Nanobody edits against an antibiotic biosynthesis monooxygenase

The target is an antibiotic biosynthesis monooxygenase from Paraburkholderia azotifigens, or possibly one domain of it. The site spans loops and neighboring strands and helices, mixing exposed backbone, hydrophobic side chains and many charged groups.

Target sequence: MYSSAFIFKAGLYDEEFHRLDQSIADIARAIPGYLRKESWENADSGLIQNIYYWESEEALLQLISHPAHLEAKSKQTRWLDGYRVVIAKVVRQYGDDRLVA

Starting nanobody: QVQLQESGGGLVQAGGSLRLSCAASGTTFKVDAMGWYRQAPGKERELVAGILSGGTTYYADSVKSRFTISRDNAKNTVYLQMNSLKPEDTAVYYCAARLTRYPGKQYWGQGTQVTVSS

Structure prediction before any mutation:
Amino acid sequence: MYSSAFIFKAGLYDEEFHRLDQSIADIARAIPGYLRKESWENADSGLIQNIYYWESEEALLQLISHPAHLEAKSKQTRWLDGYRVVIAKVVRQYGDDRLVA
Amino acid sequence: QVQLQESGGGLVQAGGSLRLSCAASGTTFKVDAMGWYRQAPGKERELVAGILSGGTTYYADSVKSRFTISRDNAKNTVYLQMNSLKPEDTAVYYCAARLTRYPGKQYWGQGTQVTVSS
Repeated sequence: MYSSAFIFKAGLYDEEFHRLDQSIADIARAIPGYLRKESWENADSGLIQNIYYWESEEALLQLISHPAHLEAKSKQTRWLDGYRVVIAKVVRQYGDDRLVA
Repeated sequence: QVQLQESGGGLVQAGGSLRLSCAASGTTFKVDAMGWYRQAPGKERELVAGILSGGTTYYADSVKSRFTISRDNAKNTVYLQMNSLKPEDTAVYYCAARLTRYPGKQYWGQGTQVTVSS
């Protein structure tokens, strides 16, 4: 299992951003090997983190090489005040299933 | 509650100038981004210009070199200097802001009409 974390600070969004963001979300869910997405924000720093989980690196690579994702990356300075990406291999995951959202 | 108050709209002849102002109030949190959007009848709302607290700016291609965005961080106020106005600039102009706190929220003003007559 792989995770990809997109960490960023939002600038100002427009309607093109919203359409492209929705398109990327739809594409991700349709890729064989997509597992889930989690979204977090740090209210004090203004940082937002979107974490995607994938069965394989090959599934993850289908998203990041997709034309819609490449378009978003090429335009990111228009909408974002900085970002970084962290790609990790998940060694272990466990819990007590009480986290519903 | 966060409030954004626009001023400076109105009617102007083509080639003329206007300066829009917008003050953010009702918060103690830092205002990270401020900007201006516009919406003409039958069109999508578009981002015209944005400015971050550090001074980095964005302009739509249609307004580059004619419009200048600036901000006064002490007053939480953003300005849009609009020069060489064209009839195509006619729209309702909206102020928008994003705070450091609650980064998922973008706040909106009520809008101010700008009308450019030929």

Numbering is sequential along each chain rather than by an antibody scheme. All structures and outcomes here come from computation and, while plausible, have not been measured.

1. Binder Gly104 in CDR3 just grazes target Glu41. What does G104A do to the starting design? Prediction: Computed binding goes up, and this mutant becomes the running best. Ala104 lightly touches target Glu41 and Ile48, while binder Tyr58 loses its hydrogen bond to target Arg78. The added methyl group may fill a little space or restrain a flexible loop.

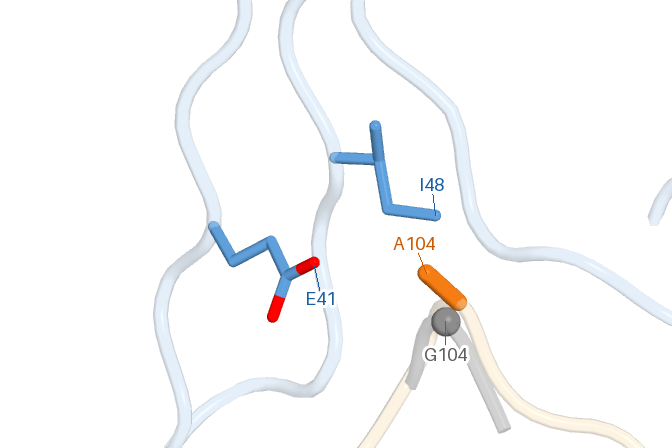
G104A beside target Glu41 and Ile48, with the old side chain gray, the new one orange and target residues blue. Each close-up shows one of several predicted models, with close polar atoms joined by dashes; the text goes by what most predictions agree on, which may be fewer bonds.

2. In CDR3, binder Thr100 rests against target Ser45, while binder Arg101 contacts target Ala43 and forms a salt bridge with Asp44. How does T100I+R101K fare? Prediction: The pair is computed to be unfavorable and is dropped. Ile100 only skims the target loop from Ala43 to Gly46, and Lys101 keeps the Ala43 contact without the salt bridge. Looser contact with this polar loop, with little gained in return, may be responsible.

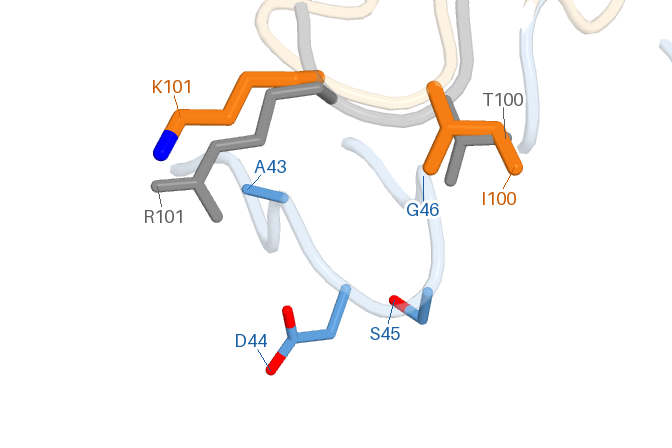
T100I+R101K beside target Ala43, Asp44, Ser45 and Gly46.

3. Binder Leu52 in CDR2 touches target Asp81. In CDR3, Arg98 lies against target Ala10 and hydrogen-bonds to the Gly11 backbone, and Pro103 nestles against target Glu41, Gly46 and Ile48. What follows from L52F+R98Y+P103A? Prediction: Computed binding goes down sharply, so the running best stands. No reliable bound arrangement emerges. Losing arginine's hydrogen bond or proline's fit could matter, but the edits cannot be judged separately.

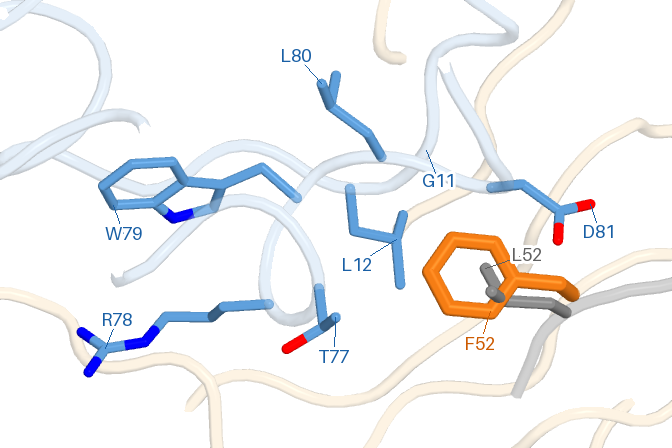
L52F beside target Gly11, Leu12 and Thr77 through Asp81.

4. Binder Ala33 in CDR1 sits against target Gly11 and Leu12, Tyr58 in CDR2 against target Arg78, and Pro103 against target Glu41, Gly46 and Ile48. What happens with A33M+Y58E+P103H? Prediction: This mutant is computed to be strongly unfavorable and is set aside. Its placement on the target is uncertain, so crowding by the larger methionine and histidine is only a possibility.

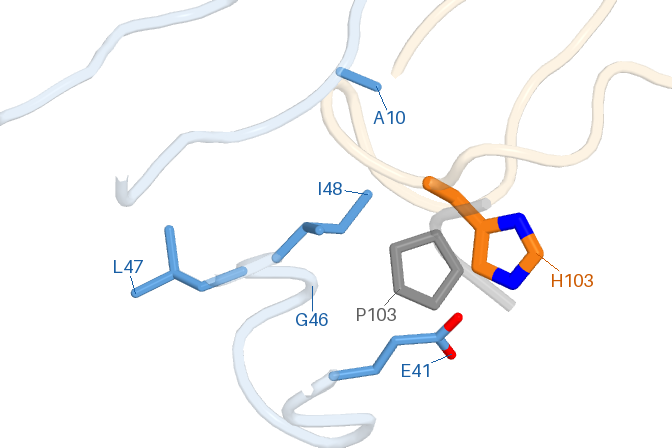
An overlay of P103H near target Ala10, Glu41, Gly46 and Ile48.

5. Binder Ala96 in CDR3 makes no consistent target contact, and Ala104 brushes target Glu41 and Ile48. What is the effect of A96Q+A104P? Prediction: Computed binding falls far below the running best, and neither edit is kept. There is no dependable complex to inspect. Added bulk at the base of CDR3 or proline's backbone constraint might distort the loop.

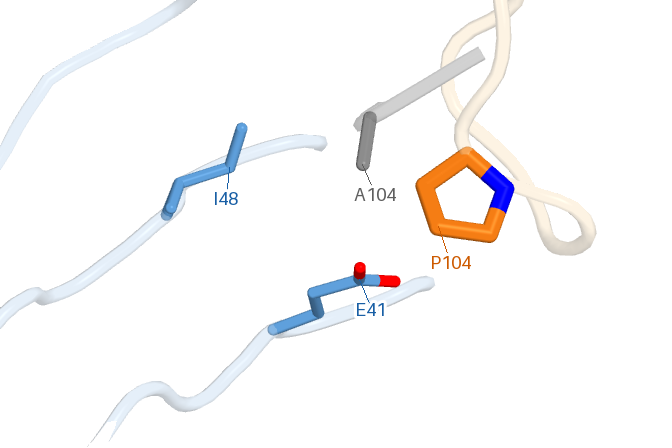
An overlay of A104P near target Glu41 and Ile48.

6. Binder Leu52 meets target Asp81, Thr100 meets target Ser45, and Arg101 touches target Ala43 while pairing with Asp44. How does L52T+T100R+R101G compare? Prediction: The combination is computed to be favorable, and all three edits enter the running best. Thr52 still meets Asp81, and Gly101 only grazes Ala43. Arg100 lies along target Asp44 and Ser45 and hydrogen-bonds to the Asp44 backbone. This new grip may outweigh both the lost salt bridge and Arg100's closeness to positively charged target Lys9, though no edit is isolated.

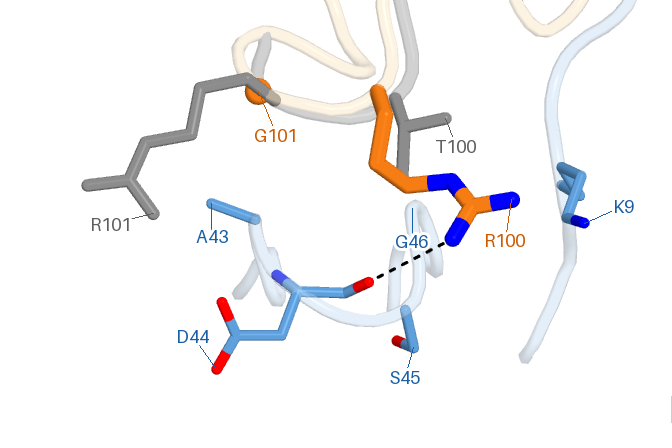
T100R+R101G beside target Lys9, Ala43, Asp44 and Ser45.

7. The ring of binder Pro103 rests on target Glu41, Gly46 and Ile48. What does P103L do alone? Prediction: Computed binding goes down steeply, and proline stays. The nanobody docks differently, with Leu103 against target Phe6, Phe8, Phe17 and Leu80 and its backbone hydrogen-bonded to target Tyr13 and Asp21. Proline's compact, rigid ring probably supports the loop shape that fits the original site.

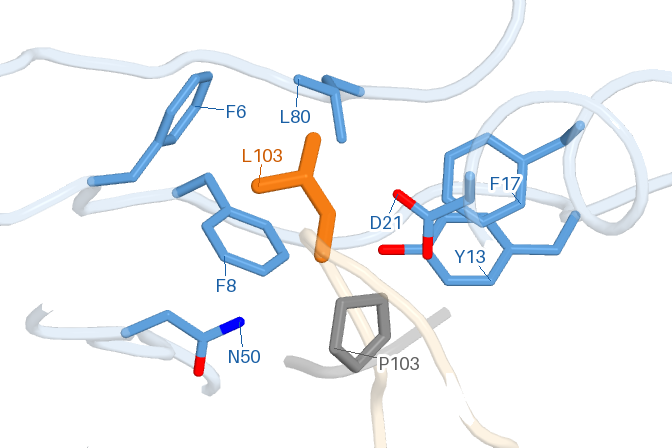
An overlay of P103L near target Phe6, Phe8, Tyr13, Phe17, Asp21 and Leu80.

8. Binder Ala96 now sits just within reach of target Leu12. What comes of A96I? Prediction: The edit is computed to be unfavorable and is not carried forward. Ile96 presses on Leu12, but binder Tyr37 loses its packing against target Leu12 and Tyr13, as does Tyr58 against target Arg78. New contacts, including a hydrogen bond from Tyr37 to target Glu15, apparently fail to compensate. The extra bulk may nudge the interface out of register.

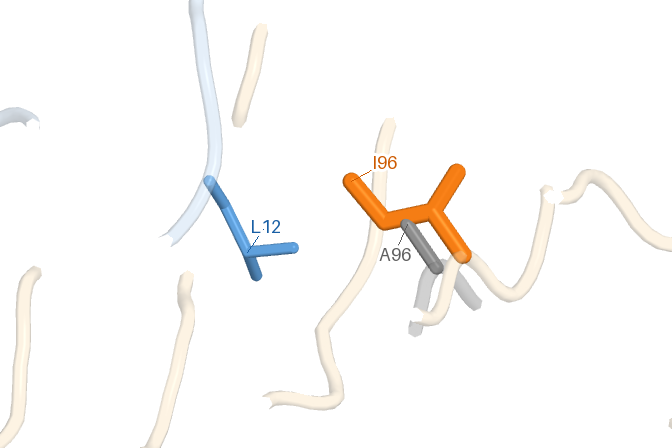
A96I beside target Leu12.

9. Binder Thr52 contacts target Asp81, and Gly101 scarcely reaches target Ala43. Where does T52F+G101R lead? Prediction: Computed binding goes up, giving a new running best. Phe52 spreads across target Gly11, Leu12, Leu80 and Asp81, and binder Ser53 gains backbone and side-chain hydrogen bonds to Asp81. Arg101 rests on Ala43 again. Binder Arg100 loses its hydrogen bond to target Asp44, and Tyr37 its packing against Leu12. The aromatic ring plausibly suits this partly hydrophobic patch, although the restored arginine may also contribute.

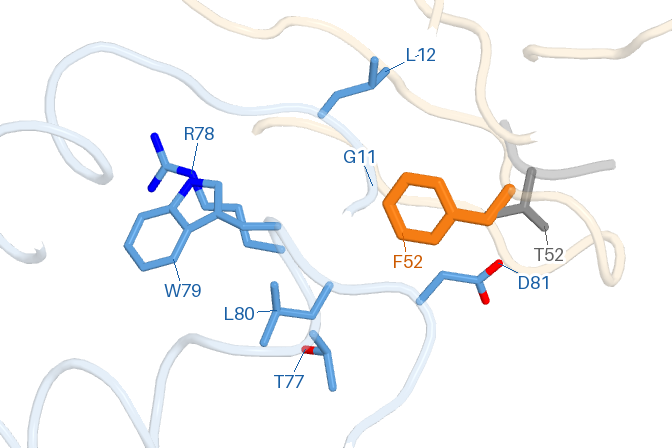
T52F beside target Gly11, Leu12, Leu80 and Asp81.

10. Binder Ala33 touches target Gly11 and Leu12, while Arg98 contacts target Ala10 and bonds to the Gly11 backbone. How does A33L+R98M turn out? Prediction: It is computed to be very unfavorable, leaving the running best in place. The binder cannot be positioned with confidence. Methionine cannot donate arginine's hydrogen bond and leucine may crowd the same target loop, so either could be at fault.

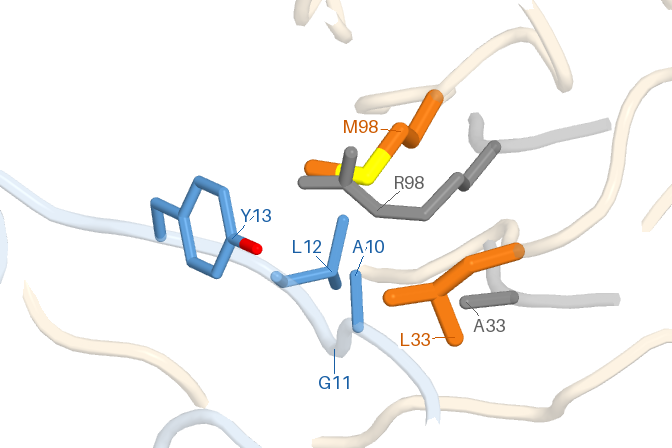
A33L+R98M beside target Ala10 through Tyr13.

11. With Phe52 and Arg101 now in the binder, Ala96 still grazes target Leu12. What does A96I do in this setting? Prediction: Computed binding drops a long way, and alanine is retained. Ile96 again meets Leu12, and binder Tyr37 gains a hydrogen bond to the backbone of target Asp14. These contacts do not explain the loss.

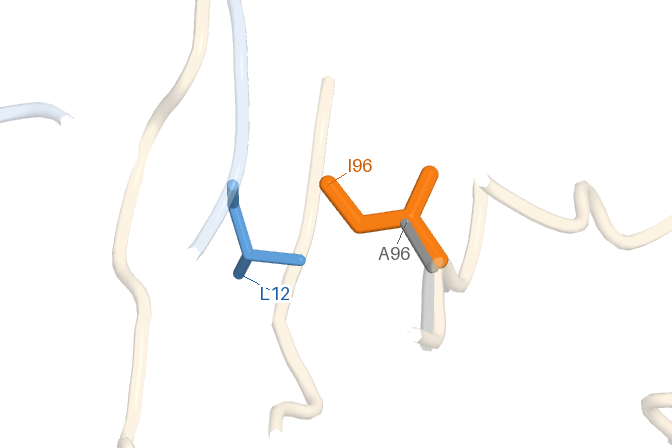
A96I and target Leu12 in close-up.

12. Binder Met34 in CDR1 lightly touches target Leu12, Arg98 engages target Ala10 and Gly11, and Ala104 skims target Glu41 and Ile48. What about M34Y+R98L+A104Y? Prediction: The mutant is computed to be much less favorable than the running best and is discarded. No trustworthy binding geometry results. Leucine's side chain cannot bond to the target backbone, which may matter, as may the bulk of either tyrosine.

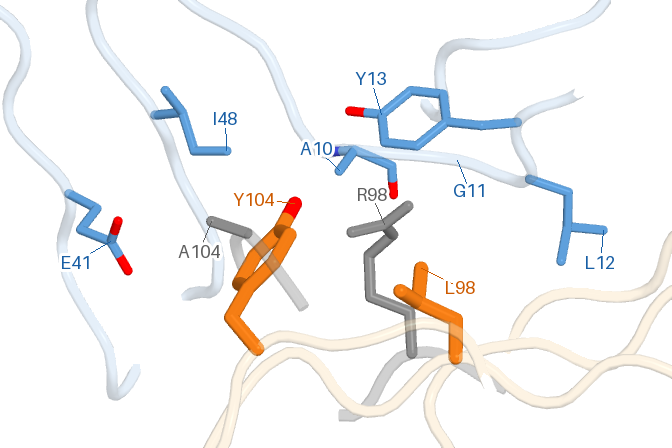
R98L+A104Y beside target Ala10 through Tyr13, Glu41 and Ile48.

13. Binder Ser53 in CDR2 hydrogen-bonds to target Asp81, and Arg101 touches target Ala43. Gln106 in CDR3 lies on target Leu12 and bonds to the Tyr13 backbone. What results from S53D+R101L+Q106M? Prediction: Computed binding goes down heavily, and none of the edits is kept. The bound structure is unresolved, but aspartate might repel Asp81, and methionine lacks glutamine's hydrogen-bonding amide.

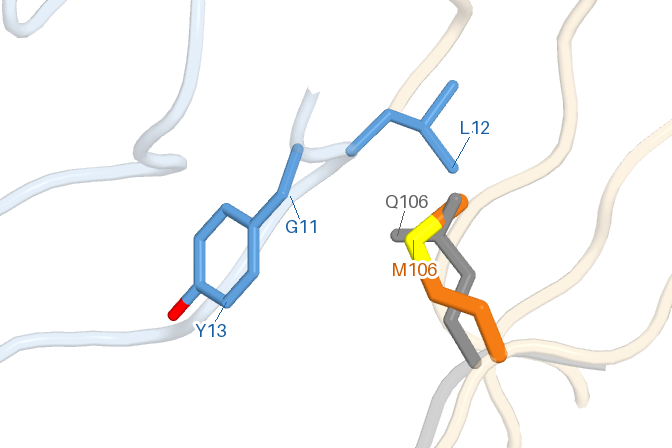
Q106M beside target Gly11, Leu12 and Tyr13.

14. Binder Tyr58 leans on target Arg78, and Ala104 brushes target Glu41 and Ile48. How does Y58W+A104L compare? Prediction: Computed binding is about level, so the running best is unchanged. Trp58 covers target Thr77 and Arg78, and Leu104 sits more fully against Glu41 and Ile48. Binder Arg98 gains contact with target Tyr13, while binder Glu44 comes near like-charged target Glu15. Added packing and repulsion may offset each other.

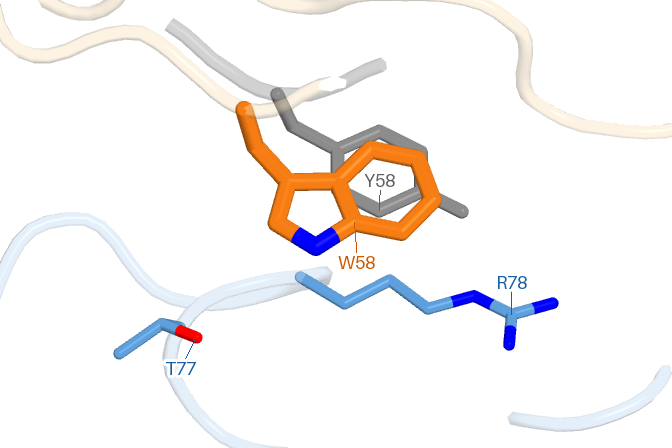
Y58W beside target Thr77 and Arg78.

15. Binder Phe52 covers target Gly11, Leu12, Leu80 and Asp81, and Ala96 just reaches Leu12. What is the effect of F52H+A96L? Prediction: The pair is computed to be highly unfavorable and is dropped. His52 keeps only Gly11 and Asp81, and binder Ser53 loses its hydrogen bonds to Asp81, although Leu96 now rests on Leu12. The more polar ring may suit the target's leucines poorly, and bulk at position 96 is already suspect.

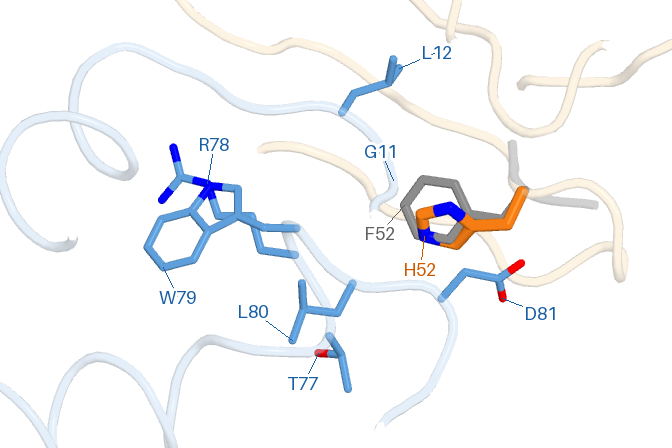
F52H beside target Gly11, Leu12, Leu80 and Asp81.

16. Binder Phe52 occupies that same patch, Gly54 in CDR2 grazes target Asp81, and Arg98 holds target Ala10 and Gly11. What does F52W+G54N+R98W do? Prediction: Computed binding goes down greatly, and the running best remains. With no convincing complex, the cause is uncertain. Oversized rings or loss of arginine's hydrogen bond are both possible.

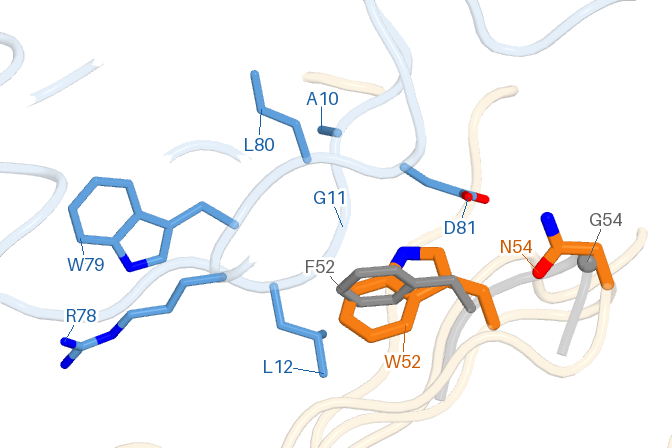
An overlay of F52W+G54N near target Gly11, Leu12, Leu80 and Asp81.

The overall best is mutant 9, which differs from the start by L52F+T100R+G104A. Its computed binding is far better than the starting design's, and its interface is predicted with confidence.

Final sequence: QVQLQESGGGLVQAGGSLRLSCAASGTTFKVDAMGWYRQAPGKERELVAGIFSGGTTYYADSVKSRFTISRDNAKNTVYLQMNSLKPEDTAVYYCAARLRRYPAKQYWGQGTQVTVSS

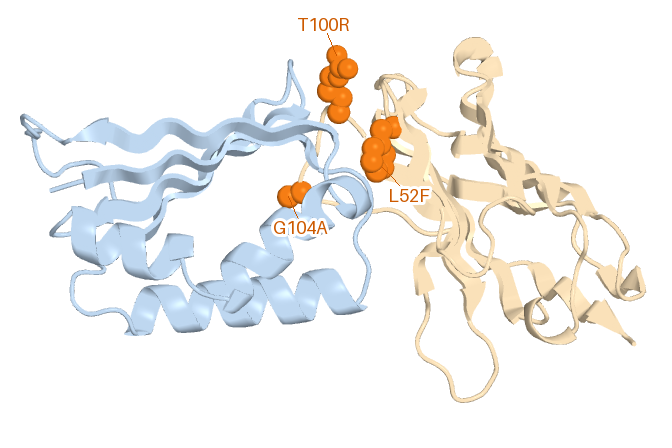
The whole final complex, with the target pale blue, the binder pale orange and side chains that differ from the start as orange spheres.

The predictions favor a binder that surrounds target Leu12 and hydrogen-bonds to the nearby backbone. Binder Ala33 and framework Leu47 supply nonpolar packing, while Arg98, Gln106 and framework Tyr37 supply the hydrogen bonds. Phenylalanine at binder position 52 reaches target Leu12 and Leu80, and small, polar Ser53 bonds to target Asp81. An aromatic residue at 58 rests on target Arg78, and framework Glu44 pairs with target Arg19. In CDR3, the favored design has arginines at 100 and 101 along target Ala43 to Ser45, proline at 103, and alanine at 104, where leucine also appears tolerated.

The clearest things to avoid, each predicted from a single edit, are isoleucine at 96 and leucine at 103. Every mutant that replaces Arg98 or enlarges Ala33 also has much lower computed binding, as do those with histidine or tryptophan at 52, aspartate at 53 or methionine at 106. Those warnings are less certain because other edits always accompany them.